Editing an antibody Fv against a bacterial DUF5615 protein

The target is a bacterial DUF5615 domain-containing protein, possibly just one domain of it: MKFKTDENLPLEVTNMIKRLGHDCLSVRDQNLGGCSDVELIEICNLEHRILVTLDLDFSDIRSYSPNSYAGIIVIRDAIQTIPRLIELTSRAIFLLQTEPIVGLLWIVEESQVRIRGNK

The starting design is an antibody Fv: VH: QVQLVQSGAEVKKPGSSVKVSCKASGYNFRESVFHWVRQAPGQGLEWIGWIIALSGNTEYNEKFKGKATITADESTNTAYMELSSLRSEDTAVYYCARITPEDLHFYWGQGTLVTVSS VL: DIQMTQSPSTLSASVGDRVTITCRSSQSSDNDDDDDQLEWYQQKPGKAPKLLIYKASTLQSGVPARFSGSGSGTEFTLTISSLQPDDFATYYCFQNHNTKWTFGQGTKVEVK

Residues are numbered sequentially along each chain; binder residues are marked VH or VL, and all others are the target's. All structures and binding outcomes here are computational estimates, and none has been measured.

The Fv sits across two helical stretches and a short loop. On one stretch, Arg19 forms a salt bridge with VL Glu39 and lies against VL Trp101 and VH Leu104, while VH Val33 and VH Pro101 cover Leu20. On the other, Phe94 meets VH Glu31, VH Leu54 and VH Pro101. In the loop, Gly21 touches VH Trp50 and His22 touches VL Thr99. Each step edits the incumbent, the best design so far.

Step 1. Compared with the incumbent, the binder carrying VH Leu54Tyr shows a large predicted loss of affinity. The leucine, in CDR-H2, rests against Phe94 and Gln97. With tyrosine, no reliable bound arrangement emerges, so perhaps the larger ring is hard to accommodate in these surroundings.

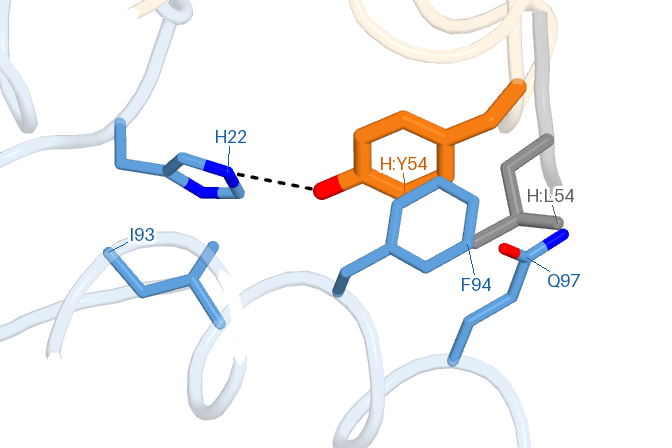
VH Leu54Tyr near His22, Phe94 and Gln97, with the old side chain gray, the new one orange and target residues blue. In every panel, a dashed line is a polar contact in that particular model; the text goes by what most predictions agree on, which may be fewer bonds.

Step 2. Predicted binding strength for the VL Thr99Ser variant is far lower than for the incumbent. This CDR-L3 threonine lies against His22 and Asp23. Serine keeps the hydroxyl but lacks the methyl group, which may matter for the fit, although the variant's placement is too uncertain to tell.

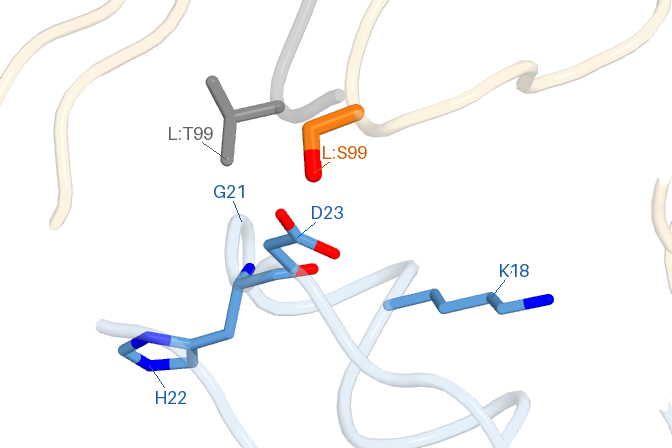
VL Thr99Ser beside Gly21, His22 and Asp23.

Step 3. As for VL Asp36Glu, the binder is expected to bind about as well as before. The CDR-L1 aspartate only grazes Leu11 and Asn15, and the longer glutamate finds no lasting partner. Little seems to be at stake, and the incumbent stays.

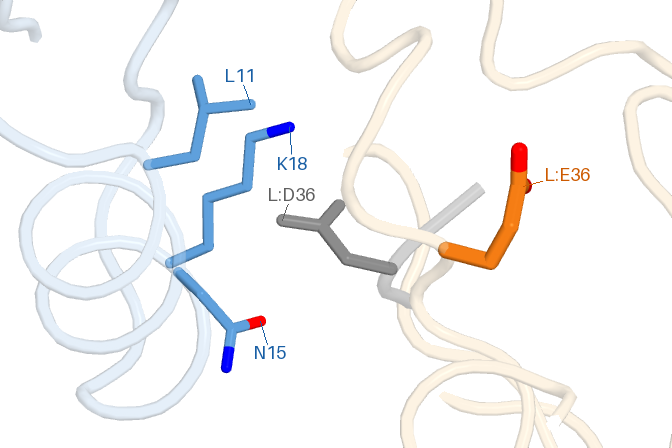
VL Asp36Glu near Leu11, Asn15 and Lys18.

Step 4. The binder carrying VL Trp101Glu shows essentially no change in predicted affinity. In CDR-L3, a ring lying against Arg19 gives way to a salt bridge with it, and VL Asn96 also reaches that arginine. However, VH Ser55 loses its hydrogen bond to Gln97, and VL Thr99 leaves His22 and Asp23. Gains and losses may cancel, and the edit is not kept.

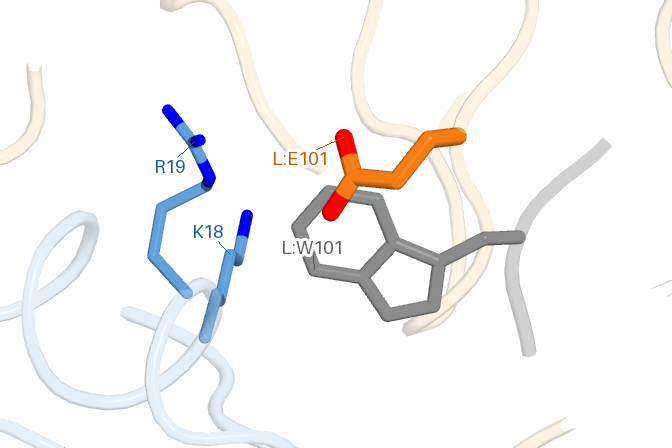
VL Trp101Glu with Lys18 and Arg19.

Step 5. Modelled binding for the VH Glu31Phe variant is much weaker than for the incumbent. The CDR-H1 glutamate leans on Phe94. Pairing two aromatic rings sounds attractive, but the variant cannot be placed with confidence, and the contacts leave the reason open.

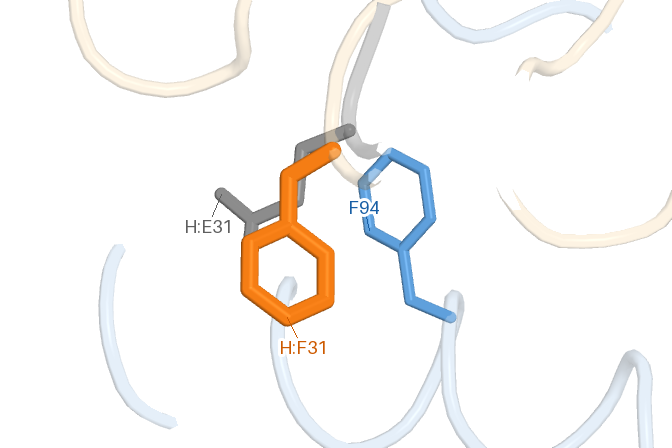
VH Glu31Phe next to Phe94.

Step 6. With VH Ile52Arg, the binder is predicted to bind worse. The CDR-H2 isoleucine only brushes Leu20, His22, Phe94 and Gln97. Arginine hydrogen-bonds to His22 and the backbones of Leu20 and Gly21, and presses against Gln97. Yet VH Pro101 loses Phe94, and both VH Leu104 and VL Trp101 lose their packing against Arg19. The long side chain may win its bonds by disturbing the fit elsewhere.

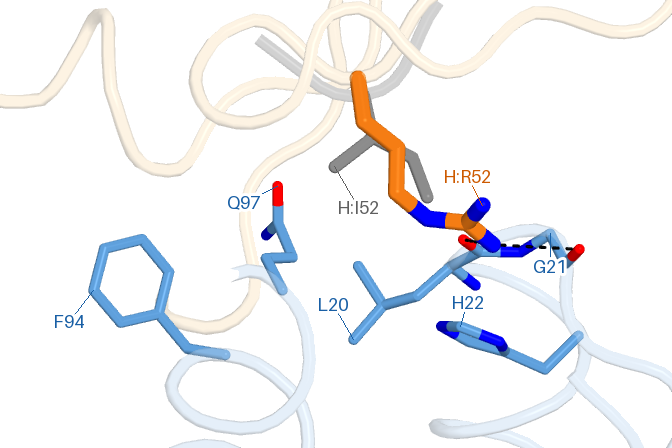
VH Ile52Arg among Leu20, Gly21, His22, Phe94 and Gln97.

Step 7. Relative to the incumbent, VL Glu39Tyr brings a steep drop in computed affinity. It removes the salt bridge to Arg19, and no dependable pose remains. A bulky, neutral ring is probably a poor substitute for a carboxylate facing that positive charge.

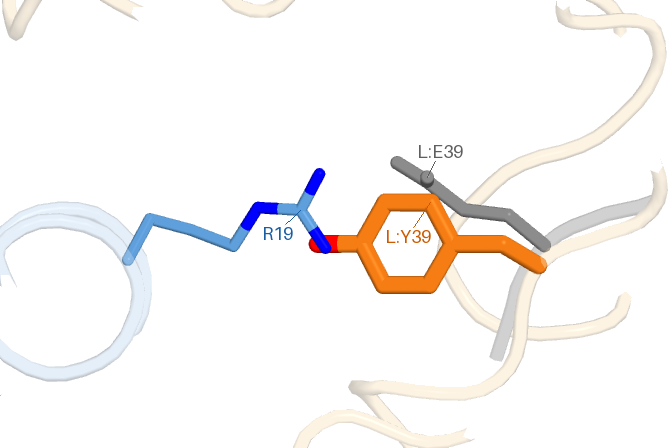
VL Glu39Tyr beside Arg19, with the variant laid onto the earlier design's pose.

Step 8. Predicted binding for the VH His105Gln variant falls far below the incumbent's. The histidine has only a glancing contact with Arg19, yet the glutamine variant has no trustworthy binding geometry. So light a contact hardly explains this; the histidine may help shape CDR-H3.

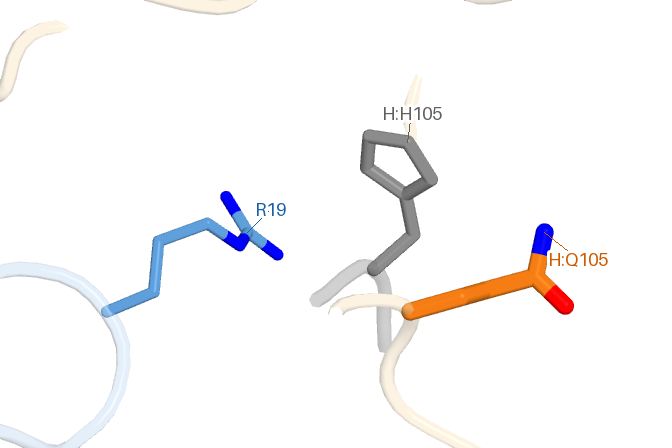
VH His105Gln near Arg19.

Step 9. As for VL Asp30Thr, the binder is expected to bind much worse. This CDR-L1 aspartate has no persistent contact with the target, but without it the model cannot settle on a complex. An effect on the loop's conformation is possible, though the contacts offer no explanation.

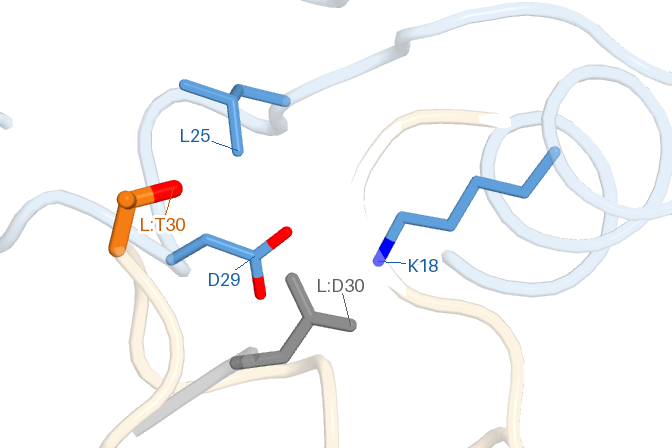
VL Asp30Thr with Lys18, Leu25 and Asp29, the variant laid onto the earlier design's pose.

Step 10. The binder carrying VH Ile52Gln shows a predicted gain in affinity. Where isoleucine made only faint contacts, glutamine hydrogen-bonds to His22 and the Leu20 backbone. VH Ser55 now bonds to Gln97 through backbone, and VH Pro101 loses Phe94. Unlike arginine, the shorter, neutral glutamine reaches its polar partners while sparing the packing around Arg19, which plausibly explains the difference. This variant becomes the incumbent.

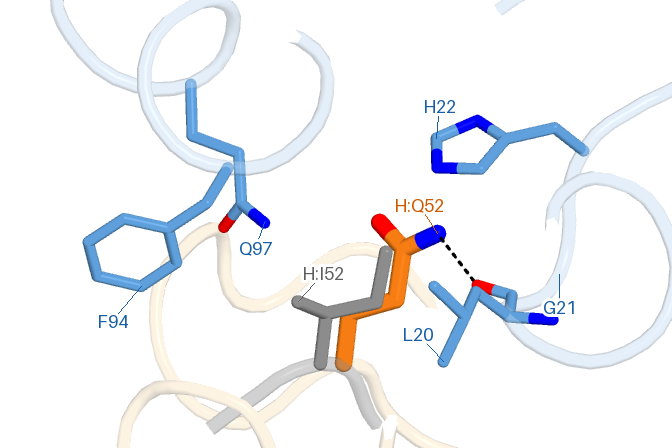
VH Ile52Gln among Leu20, Gly21, His22, Phe94 and Gln97.

Step 11. Computed binding strength for the VH Pro101Gln variant is far lower than for the incumbent. Both residues touch Leu20 and Ser90, so the contacts alone do not account for it. Proline may hold CDR-H3 in a useful shape, and its compact, nonpolar ring may suit Leu20 better than an amide does.

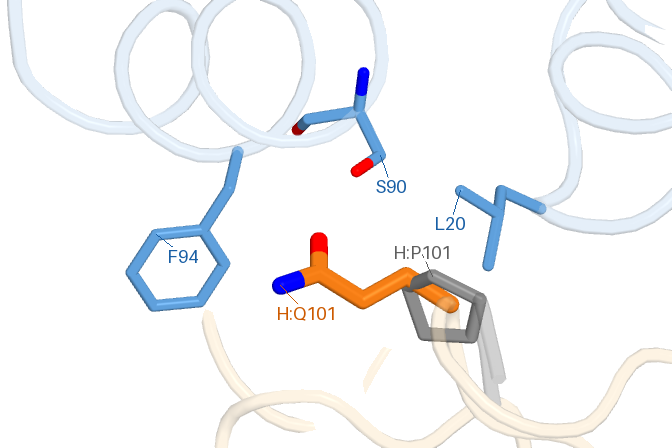
VH Pro101Gln with Leu20, Ser90 and Phe94.

Step 12. With VL Lys55Asn, predicted binding ends up about where it was. In the incumbent, this CDR-L2 lysine forms a salt bridge with Glu12, whereas asparagine merely skims Asn15. Elsewhere, VL Asp34 pairs with Lys18 and VH Pro101 reaches Met16, while contacts with Gln97 and His22 are lost. The Glu12 bridge appears dispensable, and the incumbent stays.

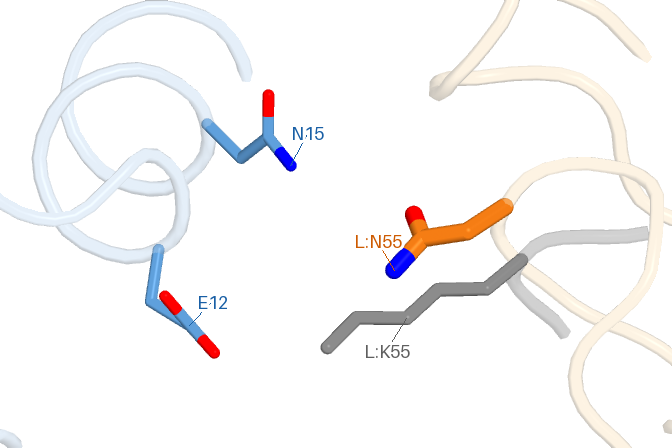
VL Lys55Asn near Glu12 and Asn15.

Step 13. Against the present incumbent, VH Leu54Tyr shows a gain in predicted affinity. Tyrosine keeps leucine's contacts with Phe94 and Gln97 and adds a hydrogen bond to His22. VH Pro101 gains Met16 and regains Phe94, although VH Ser55 loses its bond to Gln97. The only sequence difference from step 1 is VH Gln52, so the value of this edit depends on its neighbour. It is carried forward.

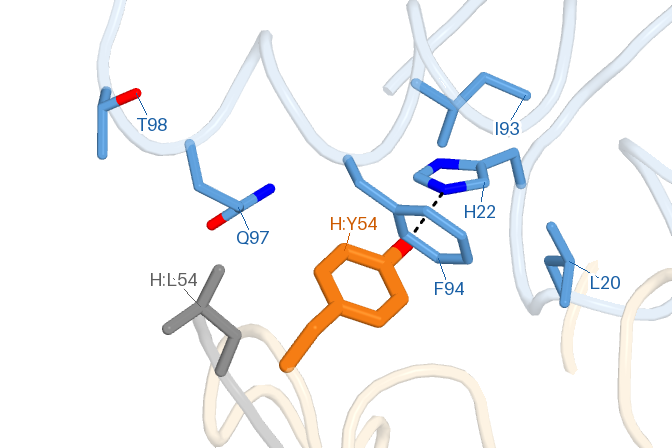
VH Leu54Tyr with Leu20, His22, Phe94 and Gln97.

Step 14. Modelled binding for the VH Tyr54Val variant is about level with the incumbent. Valine still touches Phe94 and Gln97 but cannot bond to His22, and VH Pro101 loses Met16. New hydrogen bonds from VH Gln52 to the Gly21 backbone and from VL Asn98 to Asp23 may compensate. Tyrosine stays, though its hydroxyl seems not to be essential.

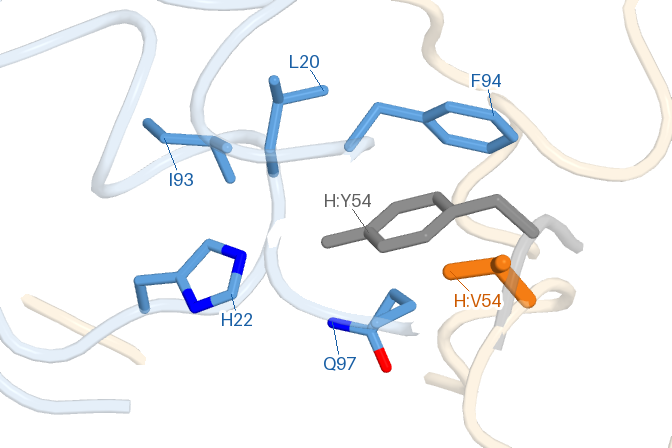
VH Tyr54Val with His22, Phe94 and Gln97.

Step 15. As for VL Gln37Gly, the binder is expected to bind about as well as before. Removing this CDR-L1 side chain gives up contact with Lys18, but the backbone hydrogen bond to Arg19 survives. The side chain appears to add little here, and the incumbent is unchanged.

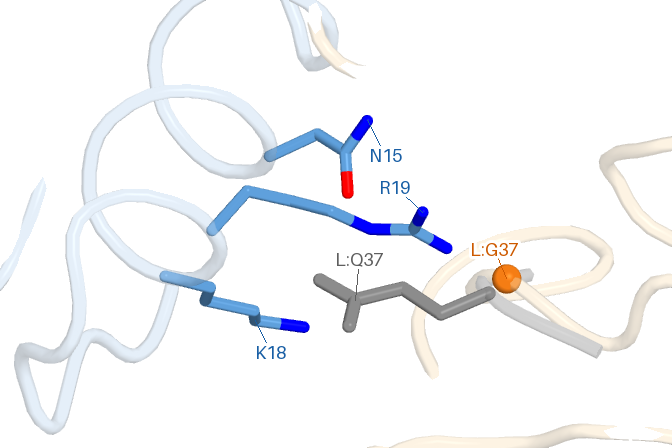
VL Gln37Gly near Asn15, Lys18 and Arg19.

Step 16. Compared with the incumbent, the binder carrying VL Trp101Tyr gains predicted affinity. Both rings lie against Arg19, and VH Leu104 loses its backbone hydrogen bond to that residue, so the contacts do not explain the gain. Tyrosine may fit more comfortably while still offering an aromatic face to the positive charge. The edit is kept.

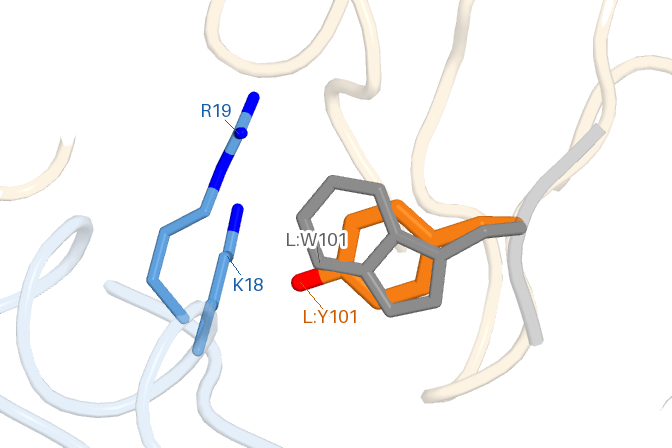
VL Trp101Tyr with Lys18 and Arg19.

Step 17. Computed binding strength for the VL Asn96Tyr variant roughly matches the incumbent's. The CDR-L3 asparagine scarcely reaches Lys18, while tyrosine lies against both Lys18 and Arg19. In exchange, VL Asp32 leaves Leu25, VL Thr99 leaves His22, and VL Gln37 loses its backbone bond to Arg19. The ring seems to redistribute contacts without net benefit, and it is not adopted.

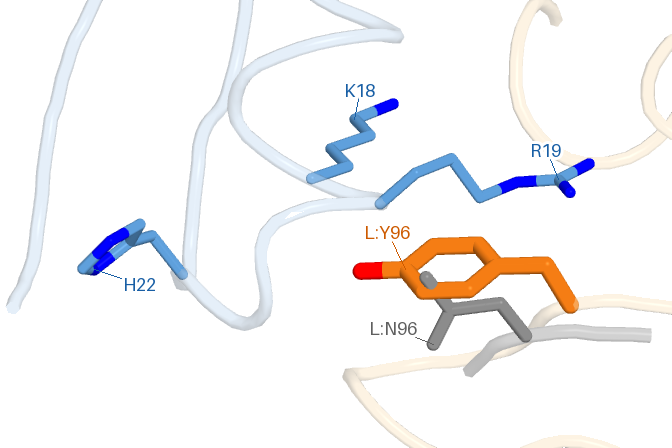
VL Asn96Tyr with Lys18, Arg19 and His22.

The best design overall comes from step 16 and combines VH Ile52Gln, VH Leu54Tyr and VL Trp101Tyr. It has a confidently modelled interface and is predicted to bind far better than the start.

Its sequence is: VH: QVQLVQSGAEVKKPGSSVKVSCKASGYNFRESVFHWVRQAPGQGLEWIGWIQAYSGNTEYNEKFKGKATITADESTNTAYMELSSLRSEDTAVYYCARITPEDLHFYWGQGTLVTVSS VL: DIQMTQSPSTLSASVGDRVTITCRSSQSSDNDDDDDQLEWYQQKPGKAPKLLIYKASTLQSGVPARFSGSGSGTEFTLTISSLQPDDFATYYCFQNHNTKYTFGQGTKVEVK

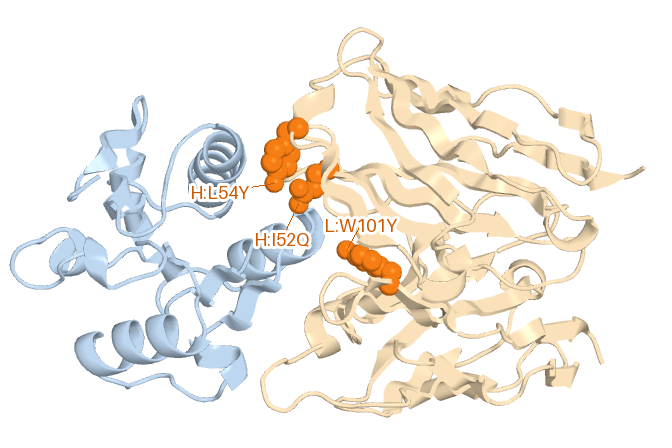
The whole final complex, with the target pale blue, the binder pale orange and the side chains that differ from the start as orange spheres.

For this target, the predictions favor surrounding Arg19 with an acid at VL 39, a tyrosine at VL 101 and nonpolar side chains at VH 99 and VH 104. They favor proline at VH 101, against Met16, Leu20, Ser90 and Phe94. At the Leu20 backbone, they prefer neutral glutamine at VH 52 to isoleucine or arginine. With that glutamine present, either tyrosine or valine at VH 54 serves to cover Phe94 and Gln97.

The predictions argue against aromatic rings at VH 31 and VL 39, and against trimming VL Thr99, beside His22, to serine. They also favor keeping VH His105 and VL Asp30, despite their having little or no target contact. VL 36, 37, 55 and 96 tolerate the edits tried, but an extra salt bridge or ring contact brings no predicted benefit when neighbouring contacts are lost along the way.